Side-chain preferences of a nanobody against ribosomal protein bL9

The target is large ribosomal subunit protein bL9 from Clostridium perfringens: MKVILLQDVKKLGKKGDVINASDGYARNFLFPKKLAQEATDNNLHILNNKKENERRQKLAELEAAQALAADLKDKVIKIDGKAGDNGKLFGAITSKDVAGLIKKQFNVEVDKKKIVMDTIKIAGTYNIEVKLYPEVSTKMKVMVVPVQ

The starting nanobody is: QLQLVESGGGLVQAGGSMRLSCAASGTIGILGMGWHRQAPGKQRELVAKILRLRTIYDDSVKGRFTISRDNTKNTVYLQMNSLKVEDTAVYYCAALQYNGGWTYYWGQGTQVTVSS

Here is the predicted structure of the unmutated complex.
């Protein structure tokens, strides 16, 4: 019989796959353990609607990520850094610091792990990359102004 | 957790007007808001959305419905004019937030009933 997998099952497939199983295997193992359900017309209709809703949600996220990337592109993140005689910072600036400033200055809460930058040790202006979605990123600038 | 509170539904005669409102409980990272509807026995369908400054309407409501957004209050409105019996549905507010990740939120829905 045809069955719909309700979770990833080793050697059978991934959640949402429609596969063939023997009637005995389905009725005595897959269904009681909630690993699969029968692929009735109603269950297939529900599955297809769920897959389409997930696809639409991913497309909406992609569209929004592209718009956010465009809004942030080339925006300048300003920070004052305490520095010595040659512009060397007393404290390095990390992606955690930059994430906090993006929240303050642009009202966007970015995961610091999605900021691609080297640790900044000298005052100046630096290009960074902010990853917003798979295959969607934007370049921003960090301007470190030396202060006493 | 972002929460969406819909208001403004109810009963209206065909040809009439109604305005729906939806307020979001927070302000950070809301990039889009919109309305979907679900008629009896049908799937939930997009009615209108605002993403940034762009508006998108389903063809069945163009020229009759207007979506607008008050960014200072994170509130979206749906002005529904020239209502038809076919517009009878539960109307759901939706919001798309970026807050360390992407999350899609739904309101509880408000009933709109258009009588002939």
């Amino acid at each position: 019989m045809k069955v719909i997998l309700l979770q990833d099952v080793k050697k059978l497939g991934k959640k949402g796959d429609v596969i063939n199983a023997s009637d005995g295997y389905a009725r005595n193992f897959l269904f009681p353990k909630k690993l699969a359900q029968e692929a009735t017309d109603n269950n297939l209709h529900i599955l297809n609607n769920k897959k389409e809703n997930e696809r639409r949600q991913k497309l909406a996220e992609l569209e929004a990520a592209q718009a956010l990337a465009a809004d942030l592109k080339d925006k300048v993140i300003k920070i004052d850094g305490k520095a010595g005689d040659n512009g060397k910072l007393f404290g390095a600036i990390t992606s955690k610091d930059v994430a906090g400033l993006i929240k303050k200055q642009f009202n966007v809460e970015v995961d610091k792990k999605k900021i691609v930058m080297d640790t900044i040790k000298i005052a100046g202006t630096y290009n960074i990359e902010v990853k917003l979605y798979p295959e969607v990123s934007t370049k921003m600038k960090v301007m470190v102004v030396p202060v006493q | 957790q972002l929460q969406l509170v819909e208001s403004g539904g109810g009963l209206v005669q065909a040809g009439g007007s109604m305005r729906l409102s939806c307020a979001a409980s927070g302000t950070i990272g809301i990039l889009g808001m919109g309305w979907h509807r679900q008629a009896p026995g049908k799937q939930r369908e997009l009615v209108a959305k605002i993403l940034r400054l762009r508006t998108i309407y389903d063809d069945s409501v163009k020229g009759r419905f207007t979506i607008s957004r008050d960014n200072t209050k994170n509130t979206v409105y749906l002005q529904m004019n020239s209502l038809k019996v076919e517009d009878t549905a539960v109307y759901y507010c939706a919001a798309l937030q970026y807050n360390g990740g992407w999350t899609y939120y739904w309101g509880q829905g408000t009933q709109v009933t258009v009588s002939s």

Residues are numbered sequentially along each chain, not by an antibody scheme. All structures and outcomes described here are computed, and none has been measured.

The site comprises a target helix, from Asn49 to Leu68, a loop from Asn107 to Asp111, and a strand from Lys131 to Tyr133. The nanobody's CDR3 spans all three, CDR1 meets the helix and loop, and CDR2 lies along the helix. Each mutant is built from and compared with the template, meaning the best design so far.

Tyr98Phe, in CDR3, is predicted to bind more weakly than the starting design and is set aside. The tyrosine rests against target Leu68, Val108, Val110 and Leu132, whereas phenylalanine no longer reaches Val110, and binder Arg52 also loses target Ala67. The hydroxyl may help the ring fill this hydrophobic patch.

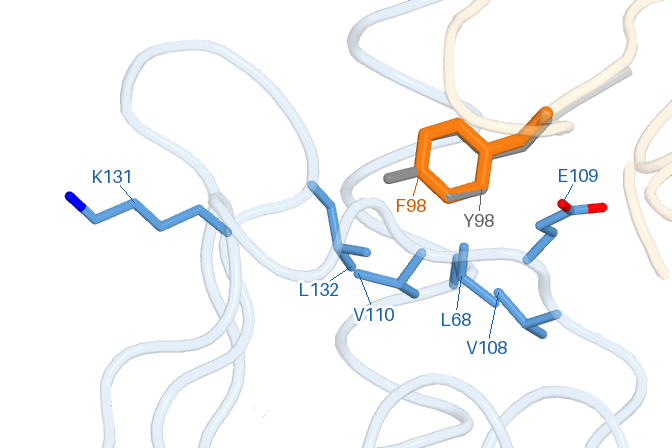
Tyr98Phe, with the old side chain gray, the new one orange, and target residues including Leu68, Val108, Val110 and Leu132 blue. In every panel, a dashed line is a polar contact in that particular model; the discussion ignores those that don't recur across predictions.

With Leu31Val, in CDR1, predicted affinity is higher, and this mutant becomes the template. Leucine touches target Ala64 and Leu68, and valine here only Ala64. However, binder Leu51 gains target Ala67 and binder Trp102 gains Leu68, suggesting that the smaller residue lets its neighbours settle onto the helix.

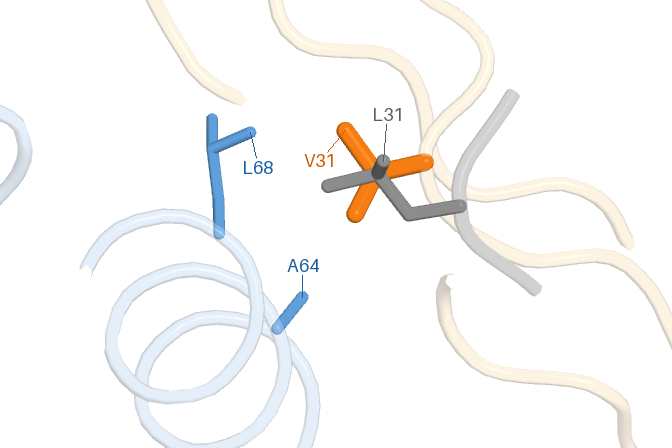
Leu31Val beside target Ala64 and Leu68.

Gly29Arg, also in CDR1, scores about level with the template and is not kept. Glycine only grazes target Asn107, while arginine makes a backbone hydrogen bond to it, a salt bridge to target Asp71 and a contact with Val108. Binder Leu51 and Tyr104 lose helix contacts, which may offset these gains.

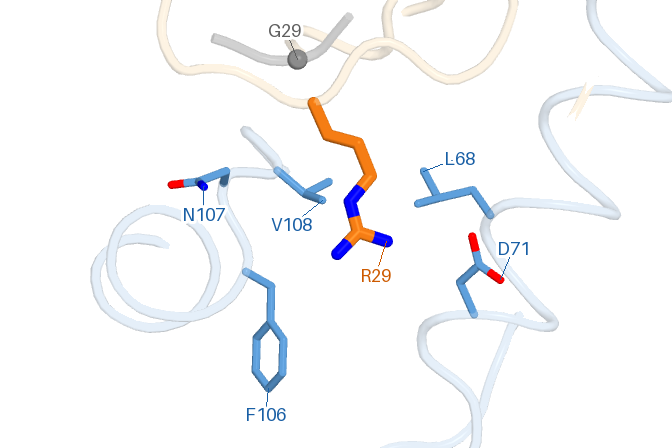
Gly29Arg with target Asp71, Asn107 and Val108.

Asn99Ser, in CDR3, is predicted to bind slightly more tightly and is carried forward. Asparagine merely leans on target Glu109. Serine adds a hydrogen bond to it, a plausible source of the gain because a hydroxyl pairs well with a carboxylate.

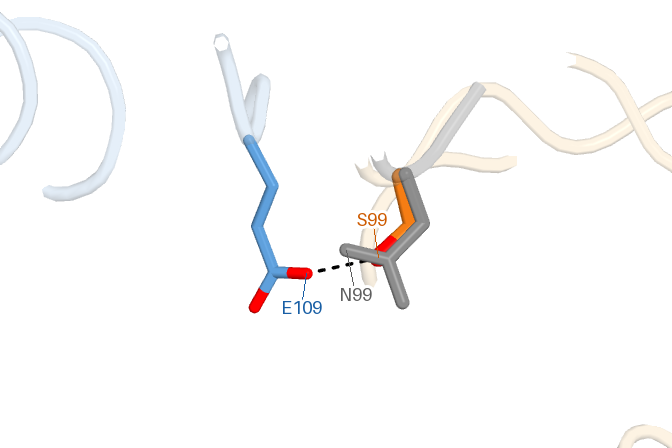
Asn99Ser next to target Glu109.

Ile30Pro + Arg52Gly + Tyr104Asp scores slightly above the template, and all three swaps are kept. Position 30 in CDR1 has no lasting target contact either way. In CDR2, Gly52 gives up arginine's salt bridge to target Asp71 and its packing against Leu68. In CDR3, Asp104 retains target Gln57 but loses Ala60, while elsewhere binder Ile28 gains target Asn107. These changes, mostly losses, do not explain the result, and no single swap can be credited.

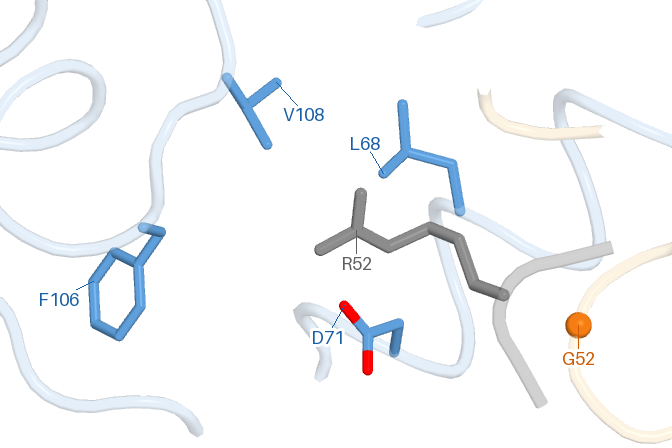
Arg52Gly near target Leu68, Asp71, Phe106 and Val108.

Ile28Leu leaves predicted binding essentially unchanged, so isoleucine stays. Both isomers lie against target Asn107 and Glu109, and this CDR1 position appears to accept either shape despite small contact changes elsewhere.

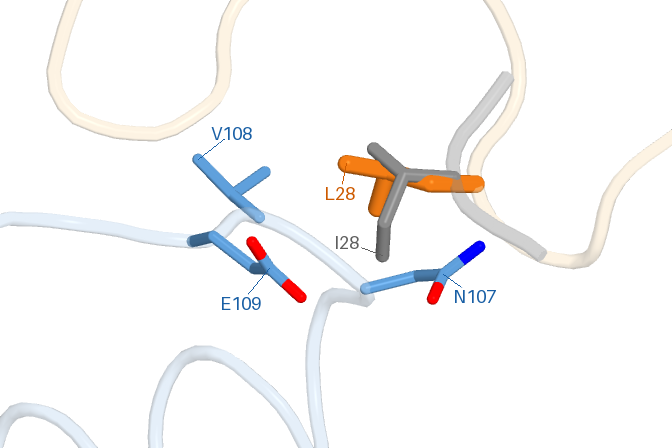
Ile28Leu against target Asn107, Val108 and Glu109.

For Gly29His + Leu51Tyr + Leu96Tyr, predicted affinity is far lower, and the template stands. Before the swaps, Gly29 skims target Asn107, Leu51 in CDR2 sits on target Glu63, Ala64 and Ala67, and Leu96 in CDR3 covers Ala60 and Ala64. The mutant cannot be placed reliably, so its contacts are unknown. Tyrosines may be too bulky for this close-fitting helix face, although the swaps cannot be judged separately.

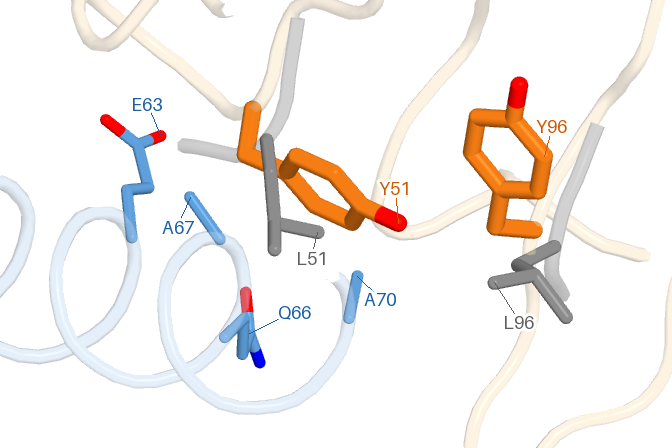
Leu51Tyr + Leu96Tyr, with the old binder laid onto the new pose, near target Glu63, Gln66, Ala67 and Ala70.

Asp104Thr gives slightly stronger predicted binding and enters the template. Threonine touches target Gln57 more lightly than aspartate does, and binder Tyr98 loses target Glu109, so the contacts offer no clear reason. Removing a negative charge near a glutamate-rich helix is one possibility.

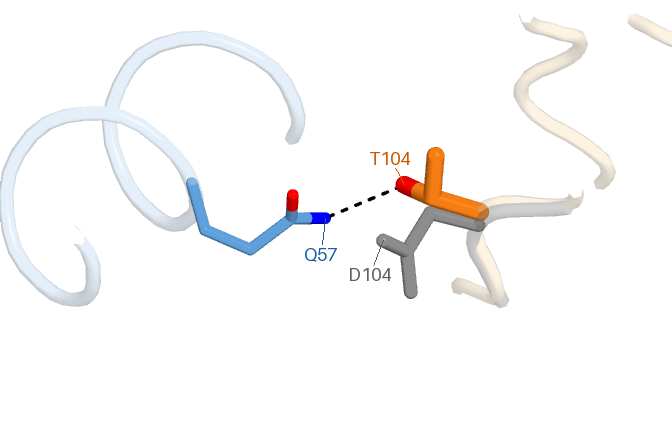
Asp104Thr beside target Gln57.

Gly32Ala + Thr103Ile + Thr104Asp scores about the same as the template and is not adopted. Positions 32 in CDR1 and 103 in CDR3 make no persistent target contact before or after. Asp104 again rests on target Gln57 and binder Tyr98 regains target Glu109, while binder Leu96 loses target Ala64. Any small cost of aspartate may be masked by the accompanying swaps.

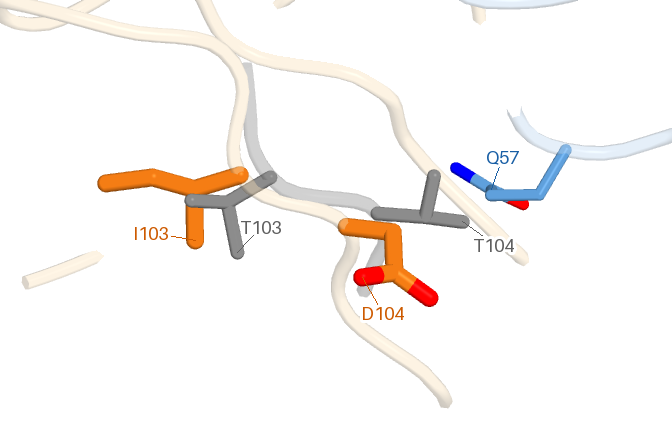
Thr103Ile + Thr104Asp with target Gln57.

Gly100Asn, in CDR3, lowers predicted affinity and is dropped. Asparagine preserves the backbone hydrogen bond with target Glu109 and adds a bond to the backbone of Asp111. Yet binder Val31 and Leu96 both lose target Ala64, and Leu96 also loses Glu61. The extra bond to the loop seems to come at the expense of packing on the helix.

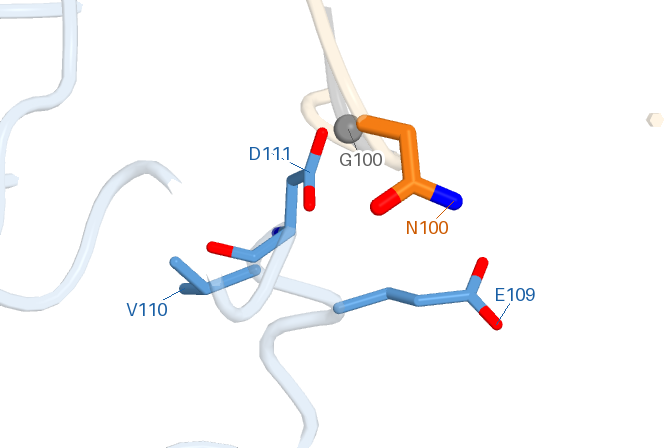
Gly100Asn along target Glu109, Val110 and Asp111.

The reversal Ser99Asn scores slightly below the template, so serine remains. The hydrogen bond to target Glu109 gives way to simple packing, which supports the earlier reading of this position.

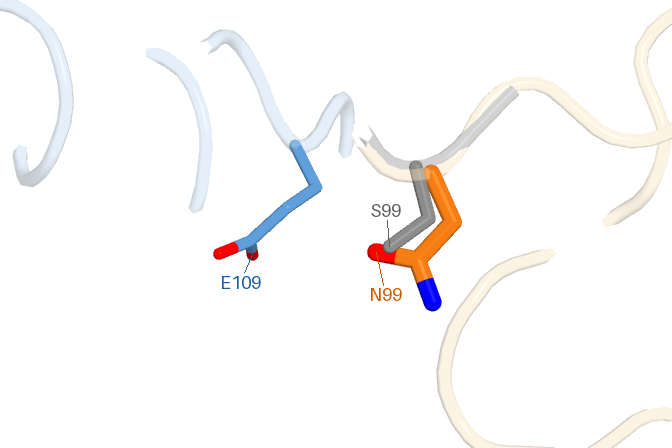
Ser99Asn next to target Glu109.

Val31Met is predicted to bind far more weakly and is discarded. In this template valine touches target Ala64 and Leu68, whereas methionine extends to Leu68, Val108 and Leu132, and the nanobody shifts. Some new contacts form, but binder Lys49 loses its salt bridge to target Glu63, binder Leu51 leaves the same glutamate, and binder Ile28 leaves target Asn107. Taken with the leucine result, this suggests that position 31 needs a short side chain.

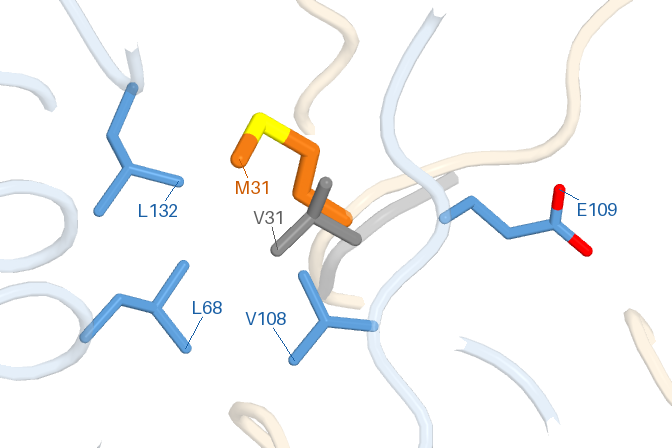
Val31Met, with the old binder laid onto the new pose, among target Leu68, Val108, Glu109 and Leu132.

With Leu51His, predicted binding is far weaker, and the template is unchanged. Leucine lies against target Glu63 and Ala64, but the mutant yields no trustworthy pose to compare. A polar, rigid ring probably fits poorly where an aliphatic side chain meets the helix.

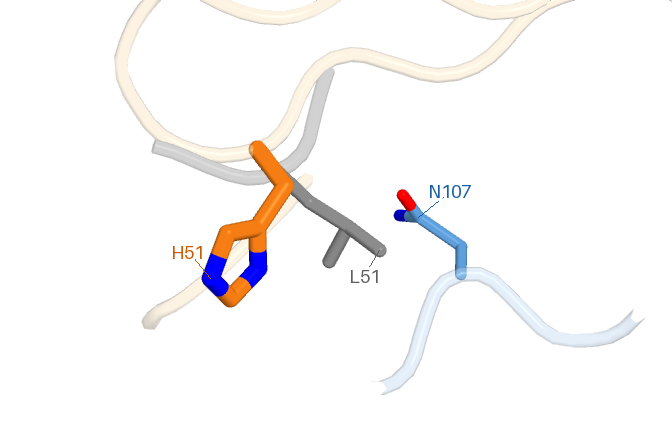
Leu51His, with the old binder laid onto the new pose, and target Asn107.

Leu51Ile raises predicted affinity slightly and is kept. Isoleucine meets the same target residues, Glu63 and Ala64, so the contacts do not account for the difference. Its branching closer to the backbone may suit the surface a little better.

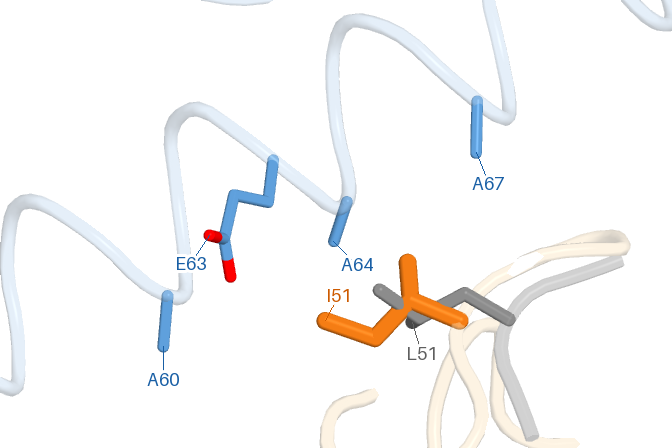
Leu51Ile facing target Ala60, Glu63, Ala64 and Ala67.

The best design overall is Ile30Pro + Leu31Val + Leu51Ile + Arg52Gly + Asn99Ser + Tyr104Thr. It scores far above the start, and its interface is predicted with confidence.

Its sequence is: QLQLVESGGGLVQAGGSMRLSCAASGTIGPVGMGWHRQAPGKQRELVAKIIGLRTIYDDSVKGRFTISRDNTKNTVYLQMNSLKVEDTAVYYCAALQYSGGWTTYWGQGTQVTVSS

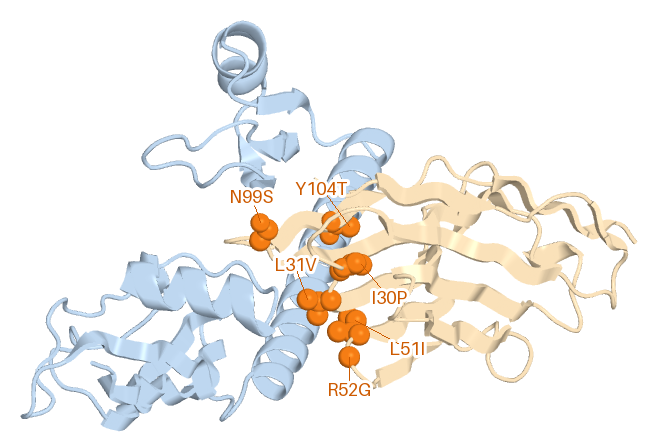
The whole final complex, with the target pale blue, the binder pale orange and side chains that differ from the start as orange spheres.

The predictions favor a binder that lays compact aliphatic side chains on the target helix around Ala64, as Val31, Ile51 and Leu96 do. Two CDR3 aromatics join that helix to the neighbouring strand. Tyr98, preferred over phenylalanine, covers the target's Leu68, Val108, Val110 and Leu132. Trp102 contacts the helix and target Tyr133 and hydrogen bonds to the backbone of Leu132, although no mutant tests its importance.

Around this core, small residues suit the target loop, with binder Ser99 and Gly100 hydrogen bonding to target Glu109, while either isoleucine or leucine serves at position 28. Along the helix, binder Lys49 pairs with target Glu63, and binder Thr104 and framework Gln43 hydrogen bond to target Gln57 and Asn49, respectively. A salt bridge to target Asp71 appears dispensable. The predictions argue against longer side chains at position 31, histidine and possibly other rings at 51, and added polar contacts that cost packing on the helix.